# Shaping a minibinder for glycerol-3-phosphate cytidylyltransferase

This site on glycerol-3-phosphate cytidylyltransferase mixes aromatic and aliphatic side chains with charged ones. A binder must cover the nonpolar surface while accommodating polar groups that are costly to strip of water. The starting 88-residue minibinder lays two helices across it. All structures and binding changes here are computed, not measured.

Target: MKIGVYPMVADILHTVHVIAIEEAKKQCDYLIVALHCCPNYKNPVQTIYERYMQLRAIKYVDEVIPYENINDVENMLRSLCFDIYFLGEDYKDKDWECRDVVVGLGKEIVYLSRQHIYSSTNLKKRIVSHQVGE

Starting binder: MKDFFFELFDEFLSKLIKRLAKFRSKKKKGEEDEKNSVAFFLKVARLFAKILYEEVDNNEEFKDPRKETKEEINKLIDKIEELIKKFQ

Folding the sequences together gives this model.
């Protein structure tokens, strides 16, 4: 049994997240989404509860485990007993959070393709085109 | 609404308990490593209870009994805090 871990903020969950989550689930038997509660570089619009409930409802997500900060990450990753760490491919050339811990644990790292036509930018353009603001 | 939040917490805990059991079955016994992992899972349970507390506290659409629900969640958080101290 392969266990995957996919960290995300999941603010305003939409198509690009769901496609990436499905692609992760194809590569493991049990998918854990690690919900980053309080990201340093983002200011989520949705509450942690809202983001948790959205993720929990996705059929490819077997479990959602919240975490607050990087100081608890090592214990989380050791305690999850996982095999594959998933990231979006835009992180491939970055010094992403937890990289040293994942590499030190000897775990497989998989970078997931993004479907940019379903991006937040494209969604915003489509909303403007529908003239929802009066 | 109160019942839904506690059912959700029970669901969450059931998965955490299974996770802890799987960790213990796959690892060599190390008293320090086991204590650290139990403390971590307790911290995750505390975090989830706080997430529920904050949602009840911040959502004006919860009409009844908002104060009672918050008090019950706080009692749960206090009990988890006591257990965390035991394993740190």
């Amino acid at each position: 049994m392969k266990i995957g871990v996919y960290p995300m903020v999941a603010d305003i969950l939409h198509t690009v997240h769901v496609i990436a989550i499905e692609e992760a689930k194809k590569q493991c038997d049990y998918l854990i989404v690690a919900l980053h509660c309080c990201p340093n570089y983002k200011n989520p619009v949705q509450t942690i509860y809202e983001r948790y409930m959205q993720l929990r409802a996705i059929k490819y997500v077997d479990e959602v485990i919240p975490y607050e900060n990087i100081n608890d990450v090592e214990n989380m990753l050791r305690s999850l007993c996982f095999d594959i760490y998933f990231l979006g491919e835009d992180y491939k050339d970055k010094d992403w959070e937890c990289r040293d811990v994942v590499v030190g644990l000897g775990k497989e790292i998989v970078y997931l393709s993004r479907q940019h036509i379903y991006s937040s930018t494209n969604l915003k353009k489509r909303i403007v085109s529908h003239q929802v603001g009066e | 609404m109160k019942d839904f939040f506690f059912e959700l917490f029970d669901e969450f805990l059931s998965k955490l308990i299974k996770r802890l059991a799987k960790f213990r079955s796959k690892k060599k016994k190390g008293e320090e490593d086991e204590k650290n992992s139990v403390a971590f899972f307790l911290k995750v349970a505390r975090l989830f209870a706080k997430i529920l507390y904050e949602e009840v506290d911040n959502n004006e659409e919860f009409k009844d009994p908002r104060k009672e629900t918050k008090e019950e969640i706080n009692k749960l958080i206090d009990k988890i805090e006591e257990l965390i101290k035991k394993f740190q």

## Phe4→Tyr/Glu11→Arg/Lys22→Arg

Phe4→Tyr/Glu11→Arg/Lys22→Arg is predicted to leave the binder holding the target about as tightly. Tyr4 only grazes target Met53, where phenylalanine packed, and Arg22 keeps lysine's contact with target Ile3. Arg11 replaces a salt bridge to target Arg56 with a like charge, suggesting that the bridge is dispensable.

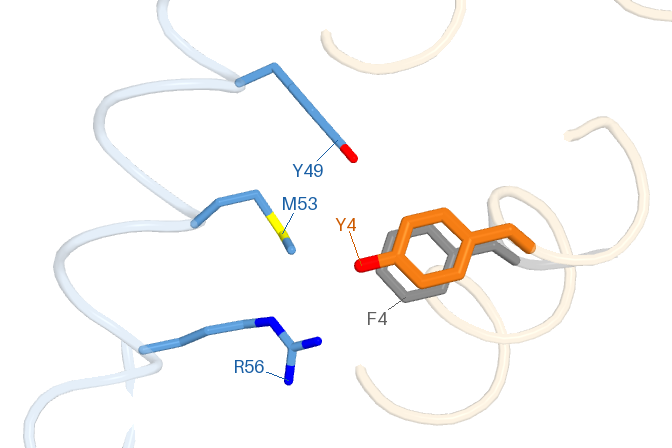
Phe4→Tyr near target Tyr49, Met53 and Arg56, with the old side chain gray, the new one orange and target residues blue. In every panel, a dashed line is a polar contact in that particular model; the text follows the consensus of the predictions, so the two can differ.

## Phe12→Ile/Phe23→Arg/Leu47→Met

Phe12→Ile/Phe23→Arg/Leu47→Met performs worse than the working design in the prediction. Ile12 keeps target Tyr52 but loses Pro66, and Met47 loses target Tyr67. Arg23 trades packing on target Ser79 and Cys81 for a backbone hydrogen bond to Ser79. Thinner packing could explain the decline.

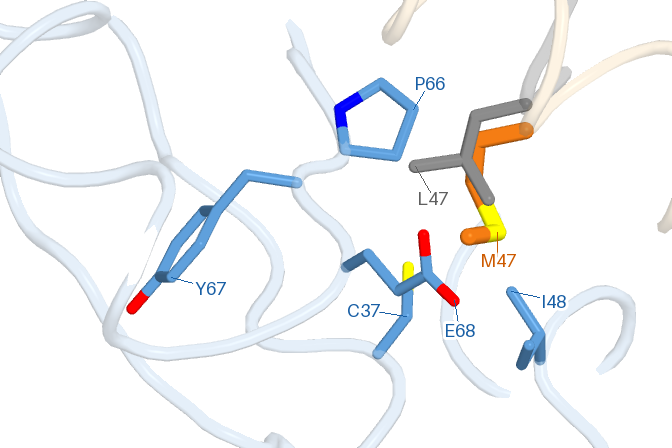
Leu47→Met beside target Cys37, Pro66, Tyr67 and Glu68.

## Glu11→Phe/Lys15→Arg/Phe48→Ile

When Glu11→Phe/Lys15→Arg/Phe48→Ile is modeled, the complex is severely destabilized. The original residues, respectively, pair with target Arg56, hydrogen-bond to the backbone of target Asp62 and pack against target Tyr52. The variant has no reliable placement, so its contacts cannot explain the loss.

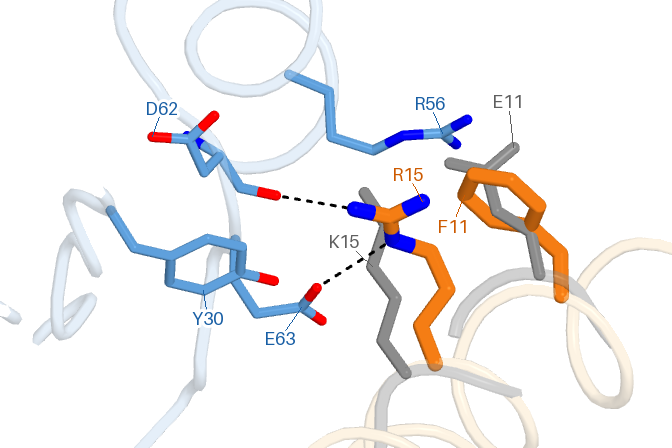
Lys15→Arg and Glu11→Phe with target Tyr30, Arg56, Asp62 and Glu63.

## Arg19→Glu

The Arg19→Glu variant is expected to bind far less avidly than the working design. Arginine lies against target Tyr30 and Leu80 and forms a salt bridge with Glu63. The new binding geometry is uncertain, but repulsion between glutamate and target Glu63 is a plausible cause.

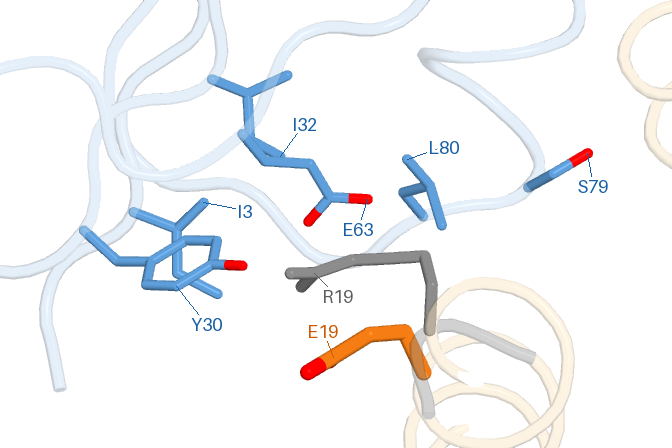
Arg19→Glu near target Tyr30, Glu63 and Leu80.

## Lys22→Gln

Lys22→Gln is predicted to outperform the working design and is carried forward. The side chain moves from target Ile3 to Cys81, while binder Phe23 gains target Arg78. A neutral amide may suit this edge better than lysine or the arginine tried earlier.

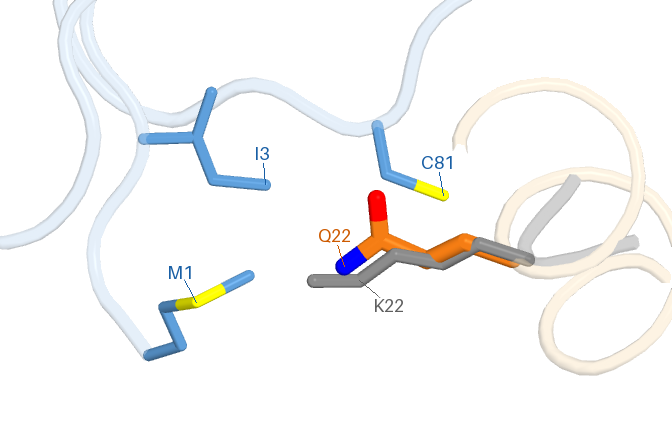
Lys22→Gln beside target Met1, Ile3 and Cys81.

## Arg19→Thr/Pro65→Asn

Arg19→Thr/Pro65→Asn tightens predicted binding, and both mutations are kept. Thr19 replaces the salt bridge with hydrogen bonds to target Tyr30 and Glu63, and binder Phe23 shifts toward target Ile3. Position 19 thus seems to need compatibility with an acid more than positive charge. Binder loop position 65 makes no persistent contact either way, but its contribution cannot be separated.

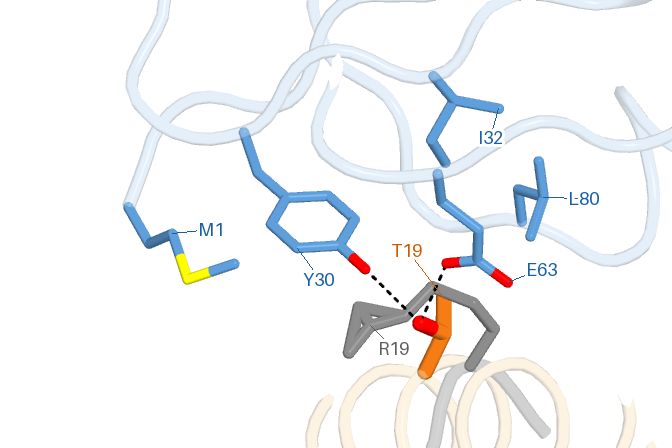
Arg19→Thr near target Tyr30, Glu63 and Leu80.

## Glu11→Gln/Phe40→Trp/Phe48→Leu

Glu11→Gln/Phe40→Trp/Phe48→Leu fares worse than the working design in the model. Gln11 hydrogen-bonds to target Arg56 in place of the salt bridge. Trp40 spreads beyond target Met76 and Ser79 to Ile65, Asn75 and Leu80, but Leu48 loses target Tyr52. The wider footprint may not repay that lost aromatic contact.

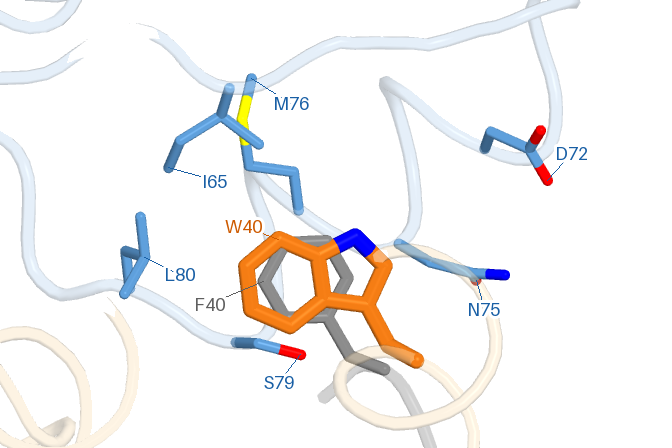
Phe40→Trp among target Ile65, Asn75, Met76, Ser79 and Leu80.

## Asn36→Gln

When Asn36→Gln is modeled, the complex is essentially unaffected, and the working design stands. Either amide only brushes target Ser79, so the extra methylene apparently has little to engage.

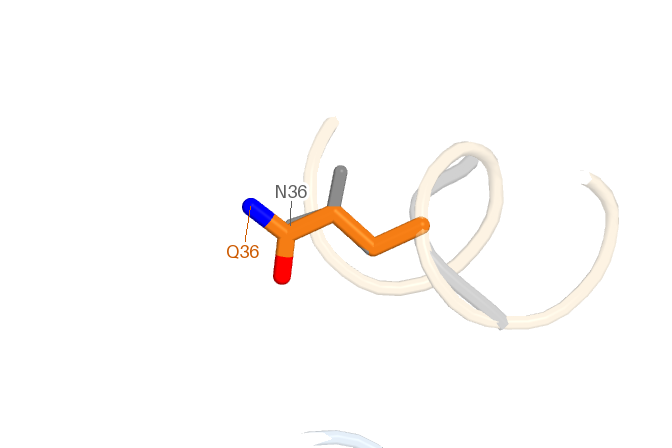
Asn36→Gln, with no target residue close enough to be drawn.

## Ile51→Lys/Glu55→Trp

The Ile51→Lys/Glu55→Trp variant is expected to bind much less avidly than the working design. Lys51 gains a salt bridge to target Glu68 but gives up isoleucine's packing on Tyr49 and Pro66. Trp55 retains target Tyr49 but loses the hydrogen bond to Thr47. The new ion pair seems a poor exchange for these interactions.

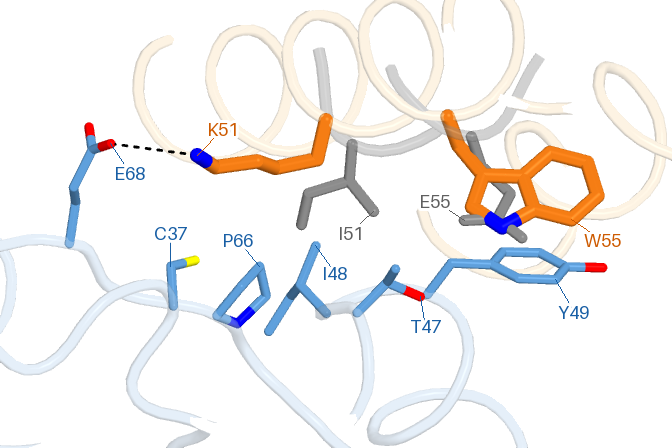
Ile51→Lys and Glu55→Trp with target Thr47, Tyr49, Pro66 and Glu68.

## Phe12→Ala

Phe12→Ala underperforms the working design in the prediction. Phenylalanine spans target Tyr52 and Pro66, whereas alanine scarcely reaches Tyr52. Binder Leu16 gains a backbone hydrogen bond to target Glu63, apparently too little to offset the missing ring.

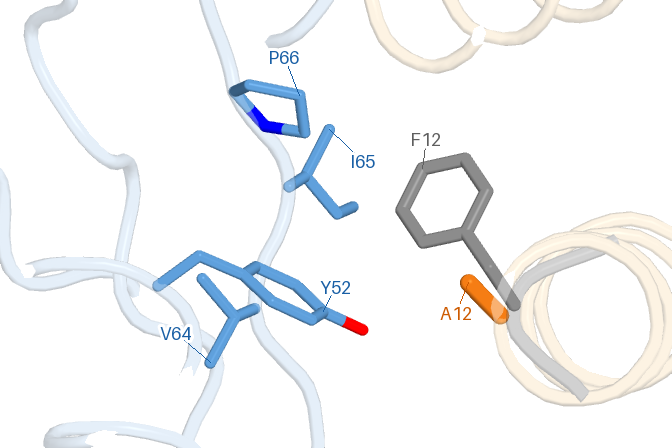
Phe12→Ala facing target Tyr52 and Pro66.

## Leu8→Ile/Phe48→His/Glu60→Pro

Leu8→Ile/Phe48→His/Glu60→Pro is predicted to loosen binding greatly. Ile8 keeps target Met53 but loses Tyr52 and Arg56. His48 still meets target Tyr52, though with a more polar ring, and binder position 60 stays off the interface. Poorer nonpolar cover of Tyr52 is a possible cause.

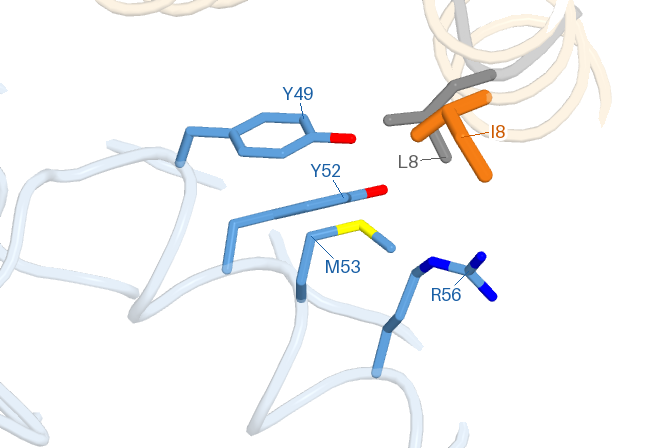
Leu8→Ile beside target Tyr49, Tyr52, Met53 and Arg56.

## Phe12→Ala/Ala21→Lys/Ile77→Val

Phe12→Ala/Ala21→Lys/Ile77→Val is computed to perform worse than the working design. Ala12 again loses target Pro66 and most contact with Tyr52. Binder positions 21 and 77 have no lasting target contact before or after, and the result resembles Phe12→Ala alone.

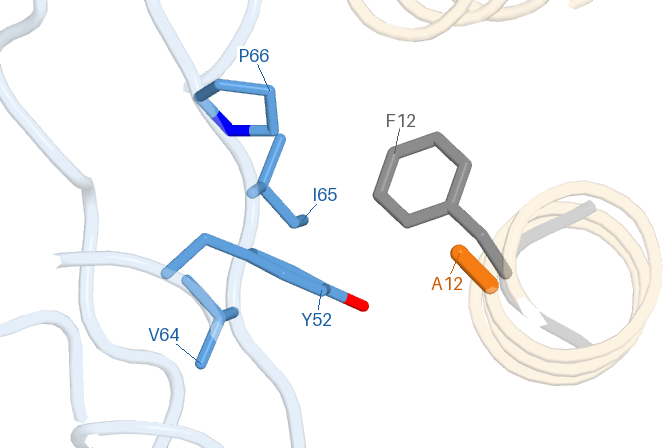
Phe12→Ala near target Tyr52, Val64, Ile65 and Pro66.

## Phe12→Gly/Asp64→Asn

When Phe12→Gly/Asp64→Asn is modeled, the complex is strongly destabilized. Gly12 loses target Pro66 and hardly meets Tyr52, which binder Leu8 also releases. Binder loop position 64 remains out of contact. Glycine may add helix instability to the packing loss, though its effect is not isolated.

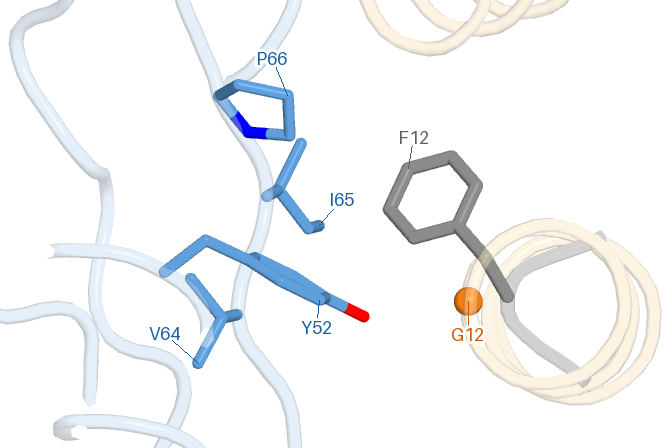
Phe12→Gly opposite target Tyr52 and Pro66.

## Ser37→Ala/Leu52→Phe

The Ser37→Ala/Leu52→Phe variant is predicted to bind less avidly than the working design. Ala37 loses a marginal contact with target Ser79. Phe52 packs on target Tyr49 as leucine does, but binder Phe5 loses that tyrosine, suggesting that the larger ring crowds its neighbor.

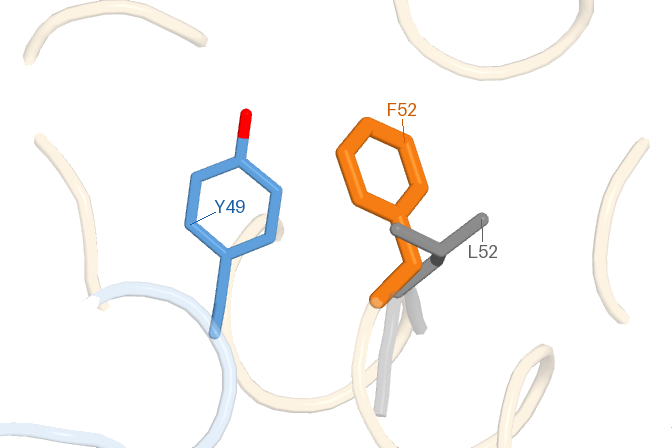
Leu52→Phe against target Tyr49.

## Leu20→His/Ser37→Ala/Asn58→Leu

Leu20→His/Ser37→Ala/Asn58→Leu is predicted to beat the working design, and all three are kept. Leu20 only skims target Ser79 and Leu80, whereas His20 hydrogen-bonds to target Glu63. Binder Thr19 gives up its hydrogen bonds and packs on target Tyr30, which binder Phe23 also reaches. Positions 37 and 58 stay marginal, near target Ser79 and Thr47. This rearrangement may explain the gain, but no single mutation can be credited.

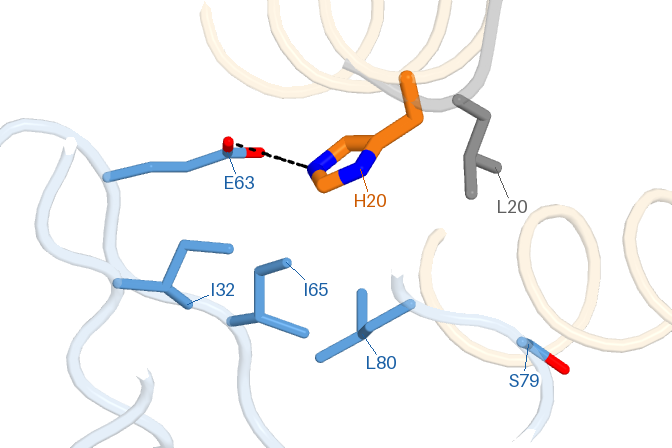
Leu20→His near target Glu63, Ser79 and Leu80.

## Phe40→His/Val44→Ala/Leu52→Phe

Phe40→His/Val44→Ala/Leu52→Phe is expected to weaken binding sharply. His40 keeps target Met76 but loses Asn75 and Ser79, and Ala44 no longer reaches target Ile65. Phe52 stays on target Tyr49, and binder Phe5 again loses it. Packing therefore appears to suffer at both ends of the second helix.

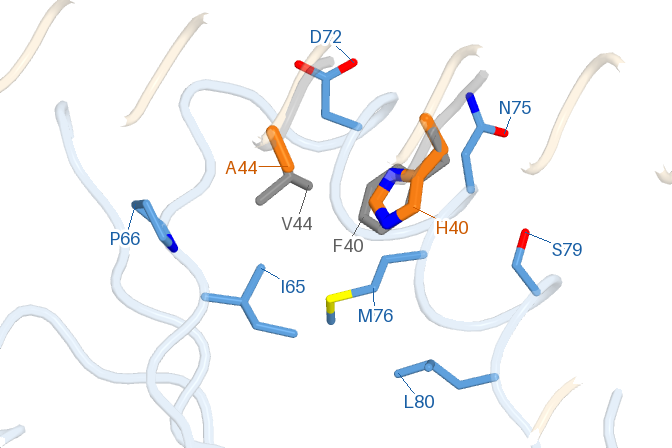
Phe40→His and Val44→Ala with target Ile65, Asn75, Met76 and Ser79.

## The resulting design

The best design carries Arg19→Thr/Leu20→His/Lys22→Gln/Ser37→Ala/Asn58→Leu/Pro65→Asn. Its interface is modeled with confidence, and it is predicted to bind far better than the starting binder.

Final binder: MKDFFFELFDEFLSKLIKTHAQFRSKKKKGEEDEKNAVAFFLKVARLFAKILYEEVDLNEEFKDNRKETKEEINKLIDKIEELIKKFQ

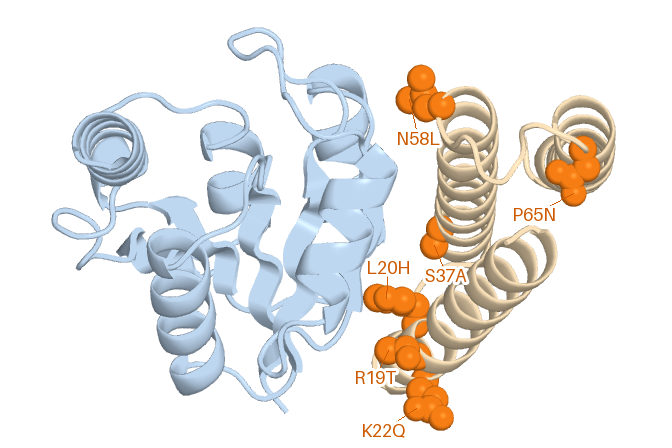
The final complex, with the target pale blue, the binder pale orange and side chains that differ from the start as orange spheres.

## What this target wants

The predictions favor close nonpolar packing over target Tyr49, Tyr52, Met53 and Pro66, supplied by binder Phe4, Phe5, Leu8, Phe12, Leu47, Phe48, Ile51 and Leu52. The case for an aromatic ring is clearest at binder position 12, where a single mutation tests it. Elsewhere the evidence comes from combinations. These favor keeping binder Phe23 over target Ile3, Tyr30 and Cys81, Phe40 on target Met76 and Val44 on target Ile65.

At the polar margins, the predictions favor neutral Thr19 and Gln22 on the binder, with His20 hydrogen-bonding to target Glu63. Binder Lys15 and Glu55 retain their hydrogen bonds to the target's Asp62 backbone and Thr47.

They argue against an acid at binder position 19 and smaller residues at 12. Less directly, they disfavor replacing Phe48, enlarging Leu52, or putting polar side chains at binder positions 40 and 51.